# Reading the interface of a minibinder against a PC4/YdbC family protein

The starting design is a 77-residue minibinder that sets three helices against a PC4/YdbC family single-stranded DNA-binding protein from Bradyrhizobium.

Target: MKRKLKDKFAGFKGQIVDSWTRKSGDRVLLSTQRYRGKKGADLRIWFRTENGFRPSNRGIRIPFDELESLFASVKRLKKLADDDEL

Starting design: PSKEEKFEKYEREYNRLVEEILRIVRSGKVSDKEIDKMLDYLGYKARSSEMMEKAEAVYEEYMRRKKAREASGGPPQ

Predicted complex (target, then binder):
Amino acid sequence: MKRKLKDKFAGFKGQIVDSWTRKSGDRVLLSTQRYRGKKGADLRIWFRTENGFRPSNRGIRIPFDELESLFASVKRLKKLADDDEL
Amino acid sequence: PSKEEKFEKYEREYNRLVEEILRIVRSGKVSDKEIDKMLDYLGYKARSSEMMEKAEAVYEEYMRRKKAREASGGPPQ
């Protein structure tokens, strides 16, 4: 299982936090990363190919010290969507 | 070209950038401030943890050389 998941995402060596599949067959992958001693998350679209998934340029990195702000914002956004106020 | 071919081209170009910046780091002819900007750019352009690992290797080499320079008591250049 671990090798099969690793084979699905080319060049991925981090920790997968969550993922889901879009109707197109592409995957949205939330993962962790570290660079120059700083920890963060990466939320990124991985496009489907014959040989597994490849990372697109459509993504965002979120430093861990910004997670609280992001969480509050997403909760507010979800409420607006549920209330159909957009 | 296929999405896979486009990604493979990006990967090759990223690897060339890593090698170029590593050469600059090893040259010792560019300021710490400019090296910092280059390392930020490498992190910004990385799309995968493998690409990030390559950028990290350049950073580690830079830090190794900087530490050696400081330990020798050389001027802060």

Helix 1 of the binder lays F7 against target F47, R54 and P55. Helix 2 offers D36 and D40 as salt-bridge partners for target R36, and its end and the following loop make backbone hydrogen bonds to target R61. Helix 3 runs past target K13, Y35 and R36.

All structures and binding outcomes here are computed, and none has been measured. Each variant is built on the best design so far, called the reference, and compared with it. Changes always refer to binder residues.

## L39Y, D40E, E50G and E53L

Under these changes, the interface is predicted to become much weaker, so the starting design remains the reference. In that design, L39 and D40 meet target R36, E50 touches target G11, and E53 pairs with target K13. The variant cannot be placed reliably, but stripping acids from a basic surface and putting glycine in a helix are both plausible costs.

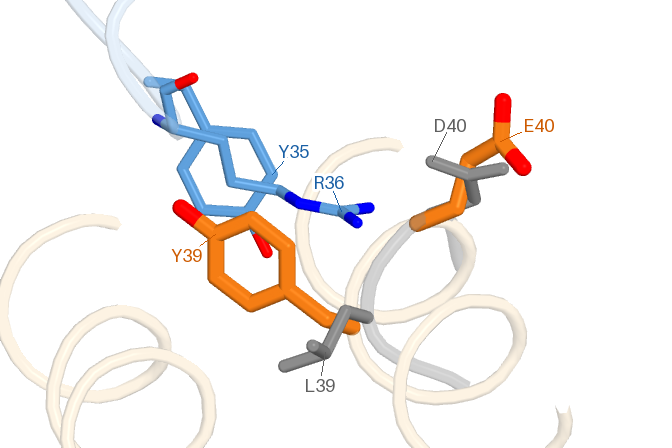
L39Y and D40E near target Y35 and R36, laid onto the earlier pose, with old side chains gray, new ones orange and target residues blue. Throughout, dashed lines are the polar contacts of just the one model drawn; only those that persist from model to model count as bonds in the text.

## K3N and R47Y

Predicted binding with K3N and R47Y improves. N3 keeps the lysine's contact with target F47. In the loop, the tyrosine stays against target S56 and N57 but trades target P55 for R44. Binder Y10 also reaches target N57, while binder E4 and M52 lose touch with target T49 and R61, respectively.

Both changes remove positive charge facing an arginine-rich surface, which may explain the gain, though their shares cannot be separated. This variant becomes the reference.

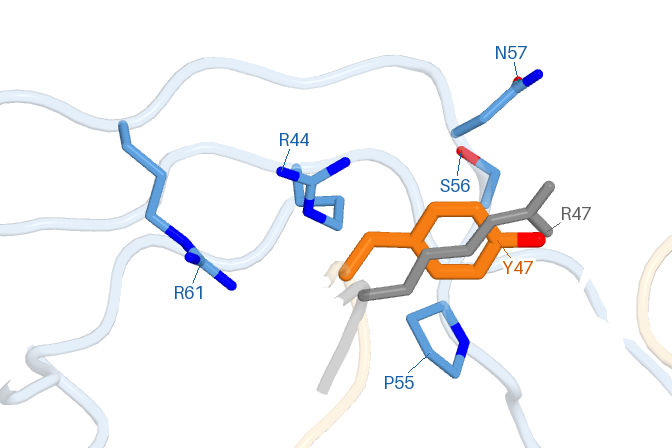
R47Y beside target R44, P55, S56, N57 and R61.

## F7E and E56K

This pair yields a binder expected to grip the target much less firmly than the reference, with no dependable pose. F7E replaces the ring lying against target F47, R54 and P55 with a carboxylate, probably a poor match for the nonpolar part of that patch. E56K puts a positive charge where the glutamate hydrogen-bonds to the backbone of target R36.

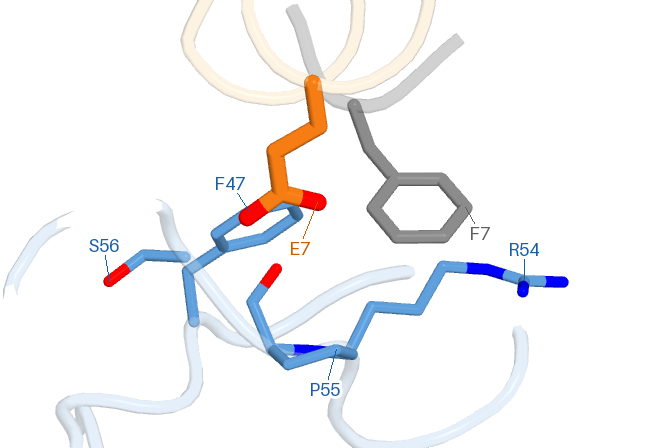
F7E, laid onto the earlier pose, with target F47, R54, P55 and S56.

## E4K, D36S, G43W and Y47F

Together, these changes greatly weaken predicted binding. Binder E4 and D36 form salt bridges with target R54 and R36, which lysine and serine cannot reproduce. Tryptophan adds bulk where binder G43 brings its backbone up to target R61, and the loop tyrosine loses its hydroxyl. The modelled complex is too uncertain to single out a cause.

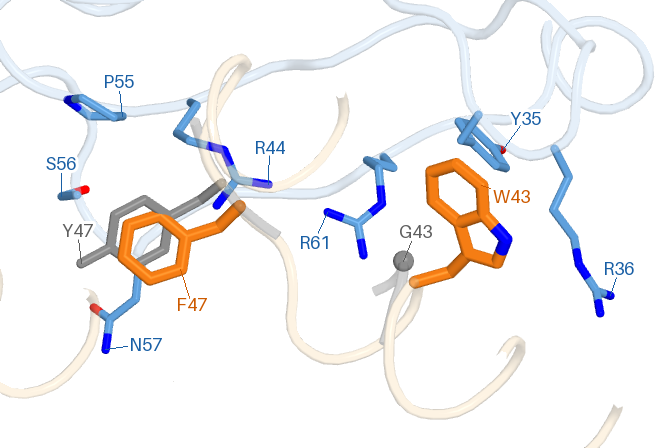
Y47F and G43W among target Y35, R36, R44, N57 and R61.

## N3V, E4Y, L39V and S49W

For binding to the target, this set is predicted to be detrimental. In the reference, binder S49 hydrogen-bonds to the backbone of target K13, a close approach that tryptophan may be unable to make. E4Y removes the charge pairing with target R54, while the valines alter side chains touching target F47 and R36. No trustworthy pose emerges to test these explanations.

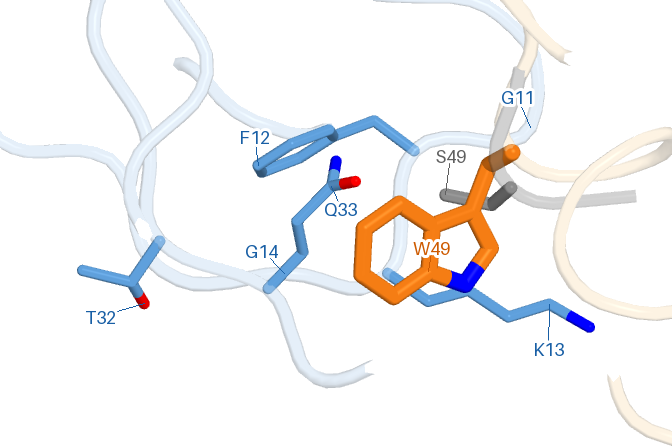
S49W next to target G11, F12, K13 and G14.

## A55V and Y59W

Versus the reference, this variant is predicted to be much the weaker binder. Both changes enlarge helix 3 side chains already touching the target: A55 at target Y35, and Y59 at target R36. Crowding is a reasonable guess, and valine suits a helix less well than alanine, but the variant's placement is unresolved.

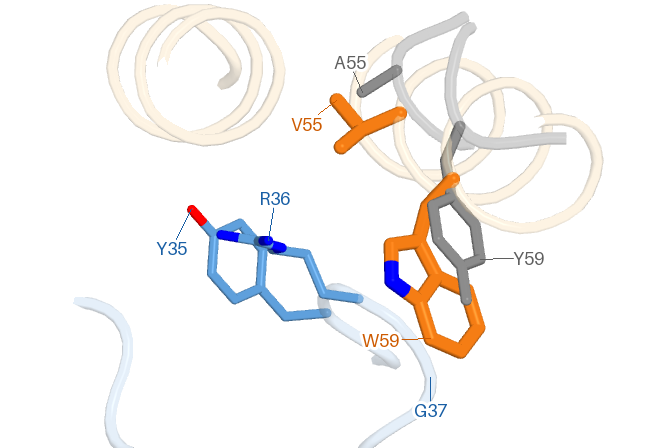
Y59W and A55V facing target Y35, R36 and G37.

## A46K and Y47M

Under these loop changes, the modelled interface becomes far weaker and has no well-defined arrangement. The backbone of binder A46 hydrogen-bonds to target R61, so lysine here would bring like charges together. Methionine, meanwhile, lacks the flat ring that binder Y47 presents to target R44, S56 and N57. Either could matter.

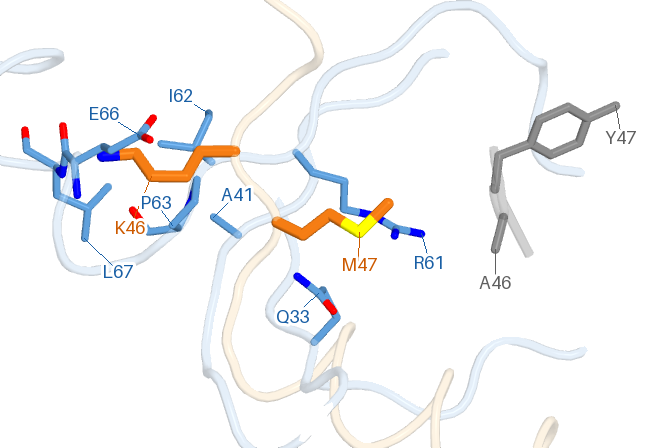
Y47M and A46K, laid onto the earlier pose, near target Q33, A41, R61 and I62.

## F7E and L39I

Computed binding with F7E and L39I worsens sharply, again without a reliable pose. Isoleucine moves the branch point toward the backbone at a position that contacts target Y35 and R36. Both variants carrying F7E fare badly, which suggests that the ring against target F47 matters, although each has a second change.

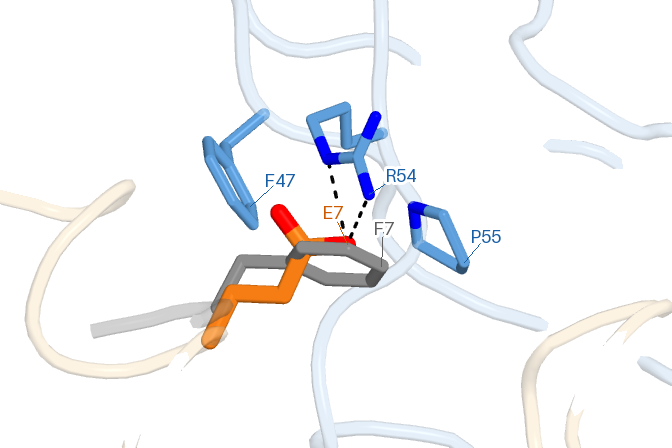
F7E opposite target F47, R54 and P55.

## E4Q, Y14F, Y44S and E56Q

These changes yield a binder predicted to grip the target much more firmly. Q4 gives up the salt bridge to target R54 and instead rests against target T49, hydrogen-bonding to it. Q56 preserves the bond to the backbone of target R36, so that bond needs no charge. Binder D36 adds a backbone hydrogen bond to the same arginine.

Neither binder Y14 nor Y44 has a lasting target contact in the reference; F14 has none either, and S44 only grazes target R61. The new bonds may account for the gain, but no change is isolated. All four are carried into the new reference.

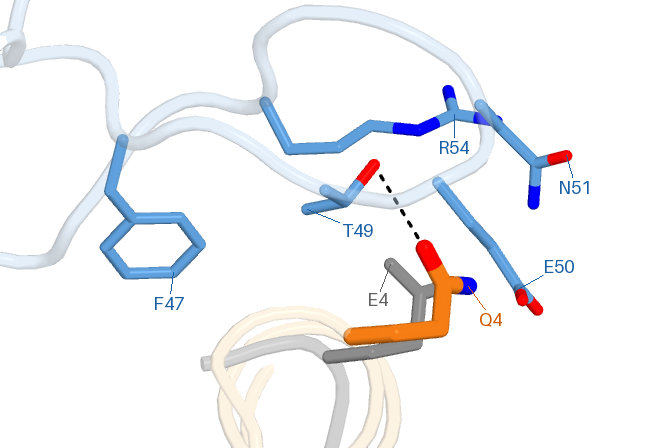
E4Q with target F47, T49, E50, N51 and R54.

## N3A, Q4E, Y10A and L42K

This combination greatly weakens predicted binding and leaves the pose uncertain. In the reference, binder N3 hydrogen-bonds to the backbone of target R48, Q4 to target T49, and Y10 to target N57. The alanines remove the bonding groups at positions 3 and 10, and Q4E restores the earlier acid. L42K adds positive charge at a position that only brushes target Y35.

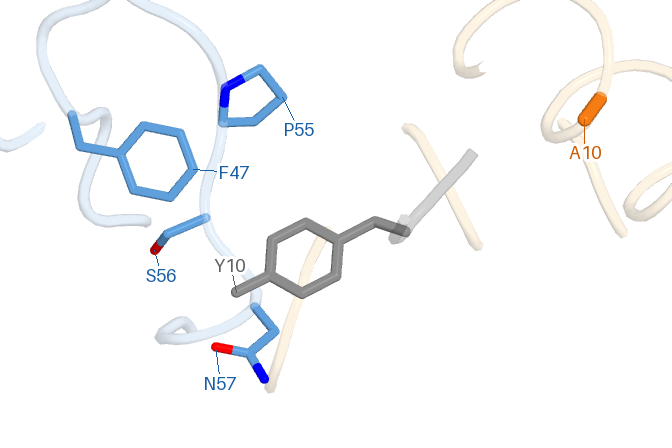
Y10A, laid onto the earlier pose, with target F47, P55, S56 and N57.

## F7L and Y59F

For binding, these conservative-looking changes are predicted to be strongly detrimental. L7 still touches target F47 and R54 but no longer reaches P55, and binder Q4 loses its hold on target T49. F59 stays against target R36, and binder Y47 gains a contact with target S56. The lost contacts lie on helix 1, suggesting that the ring at position 7 helps seat it, though the missing hydroxyl at 59 may also count.

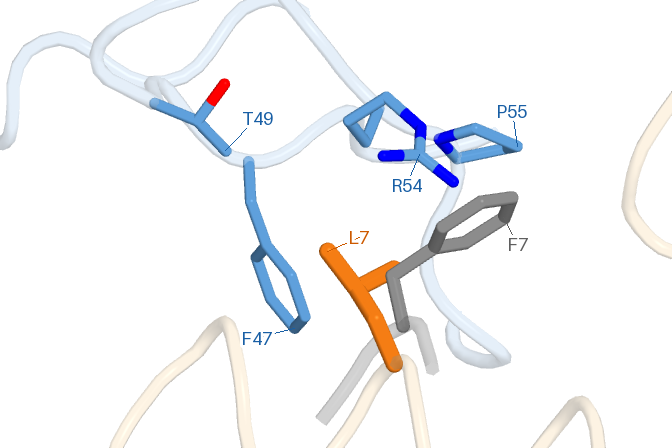
F7L beside target F47, T49, R54 and P55.

## D36E, S49H, E53K and A55L

Versus the reference, this variant is expected to bind far more weakly. Binder S49 and E53 hold target K13 through its backbone and its charge; histidine is bulkier than serine, and lysine would turn attraction into repulsion. D36E and A55L enlarge the residues facing target R36 and Y35. Without a credible pose, these remain suspicions.

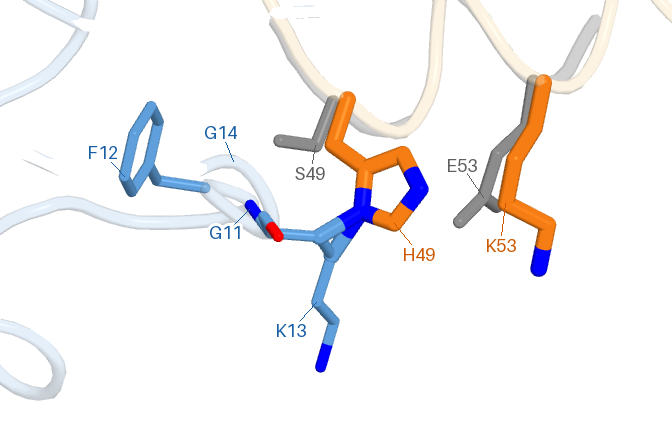
S49H and E53K near target G11, F12, K13 and G14.

## Y10M and D36E

Under Y10M and D36E, the predicted interface becomes weaker. M10 remains against target S56 and N57 but loses the hydrogen bond to N57 and the contact with target F47, which binder K6 also leaves. E36 keeps the charge of aspartate yet hardly meets target R36, losing both the salt bridge and the backbone bond. Side-chain length appears to matter here as well as charge.

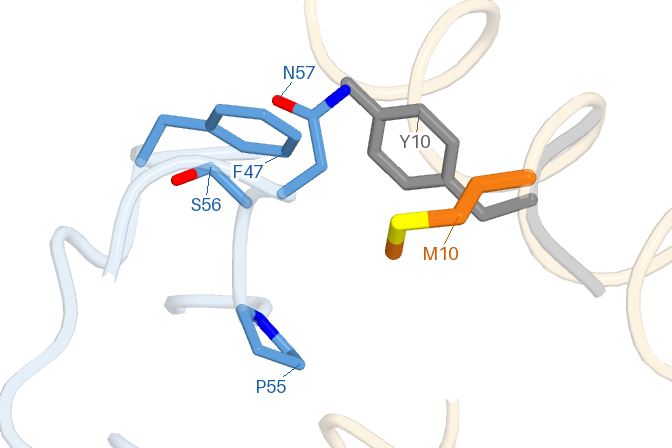
M10 from the Y10M change, with target F47, P55, S56 and N57.

## K6S and D36P

Modelled binding with K6S and D36P worsens greatly, and the binder finds no convincing position. Serine is probably too short to replace binder K6 against target F47. Proline removes the acid that pairs with target R36 and may also distort helix 2.

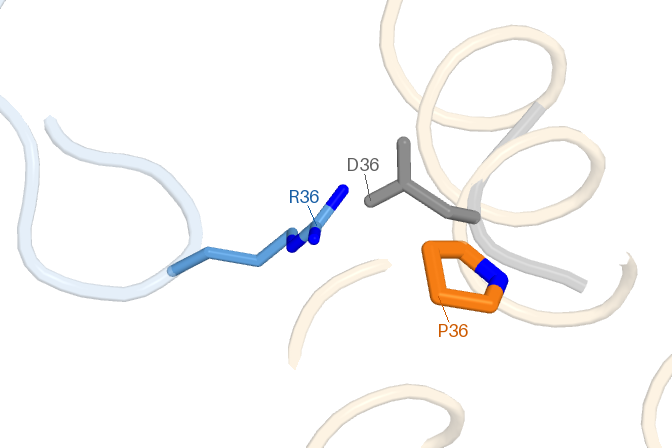
D36P facing target R36.

## Y10L and S49E

This pair yields a binder predicted to grip less firmly than the reference. Like methionine, L10 touches target S56 and N57 but loses the hydrogen bond and the contact with target F47; binder F7 slips off that ring too. E49 lies against target K13 without the serine's backbone bond, and gains no salt bridge. Simple contact seems a poor substitute for these specific bonds.

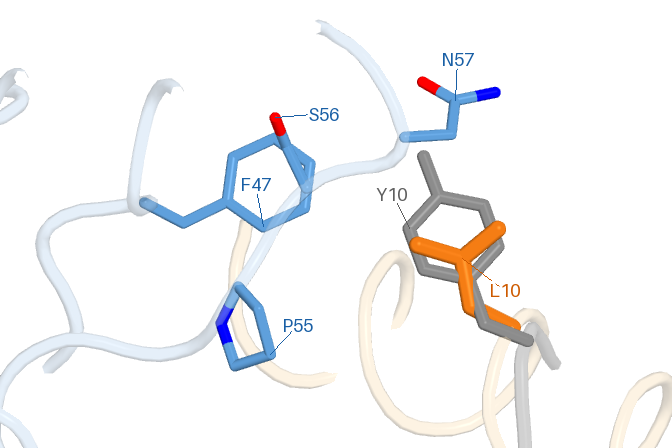
Y10L among target F47, P55, S56 and N57.

## D36E and Q56L

These two changes greatly weaken computed binding. E36 again makes only a glancing contact with target R36. L56 settles against target Y35, but its side chain cannot hydrogen-bond to the backbone of target R36 as glutamine does. That arginine is thus released by helices 2 and 3 at these positions, which could explain the size of the loss.

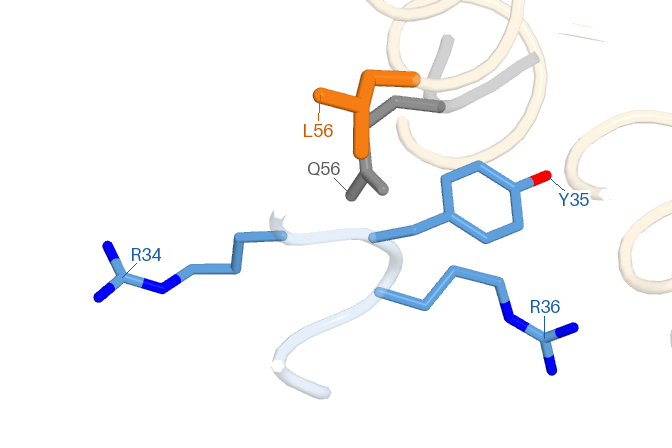
Q56L next to target R34, Y35 and R36.

## N3G and A55V

For binding to the target, N3G with A55V is predicted to be highly detrimental. Glycine removes the side chain that touches target F47 and bonds to the backbone of target R48. Valine again adds bulk facing target Y35. The pose is unresolved, and although both A55V variants fare poorly, neither tests it alone.

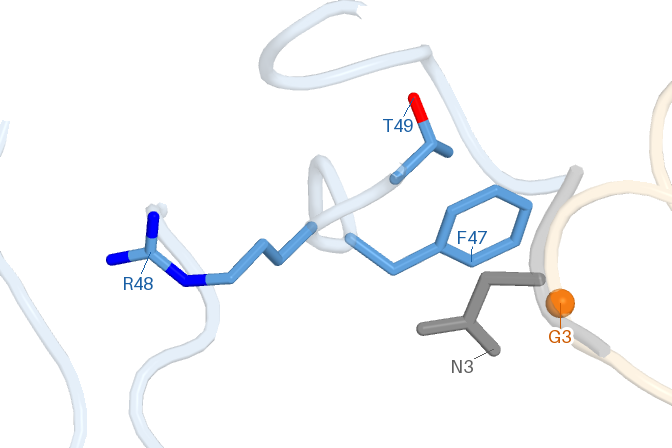
N3G, laid onto the earlier pose, with target F47, R48 and T49.

## N3L and S48W

Versus the reference, this variant is modelled as a much weaker binder, with no secure placement. Leucine is close to asparagine in size but has no amide for the backbone of target R48. Binder S48 only skims target P55, and the loop may lack room for tryptophan there.

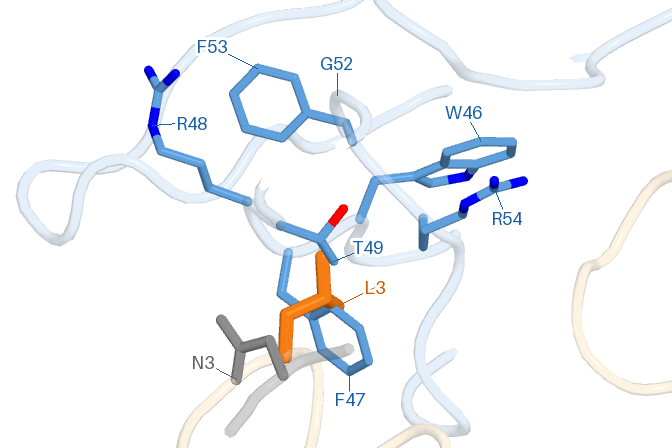
N3L near target W46, F47, R48 and T49.

## V58L and M63E

Under V58L and M63E, the interface is predicted to become stronger. Neither helix 3 position has a persistent target contact before or after, so the contacts do not explain the result. Leucine favors helices more than valine, and glutamate may complement the target's positive charge at a distance, but both ideas are conjecture. The changes are kept.

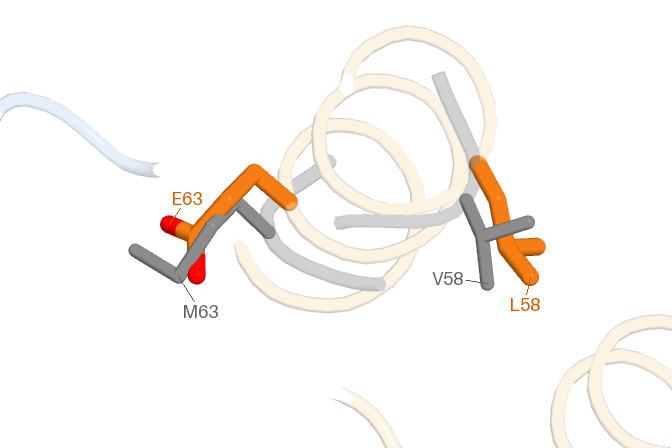
V58L and M63E, with no target residue close enough to be drawn.

## The final design

That last variant is the best overall and is predicted to bind far better than the start, with a confidently modelled interface. It carries K3N, E4Q, Y14F, Y44S, R47Y, E56Q, V58L and M63E.

Final design: PSNQEKFEKYEREFNRLVEEILRIVRSGKVSDKEIDKMLDYLGSKAYSSEMMEKAQALYEEYERRKKAREASGGPPQ

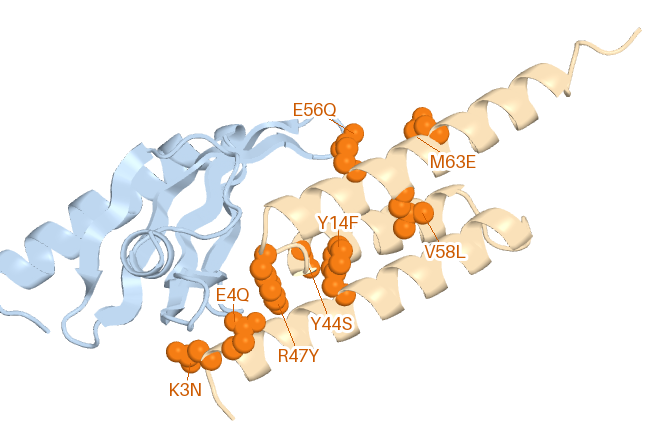
The whole final complex, with the target pale blue, the binder pale orange and side chains that differ from the start as orange spheres.

## What this target wants from a binder

Because changes always come in groups, these preferences are inferences. Around target F47, the predictions favor aromatic binder residues, with F7 reaching target P55 and Y10 bonding to target N57. They favor amides beside them: N3 for the backbone of target R48, and Q4 for target T49 and N51. In the binder's loop, tyrosine suits the surface formed by target R44, P55 and N57.

At target Y35 and R36, the predictions favor binder D36 and D40 for salt bridges, Q56 for a backbone hydrogen bond, and L39, A55 and Y59 for a close fit. Target K13 is served by a small hydroxyl at binder position 49 and an acid at 53. Binder G43 and A46 appear best left small, with their backbone against target R61.

The predictions argue against adding positive charge at the interface, enlarging these small residues, lengthening binder D36, or replacing interface rings and hydrogen-bonding groups with aliphatic side chains.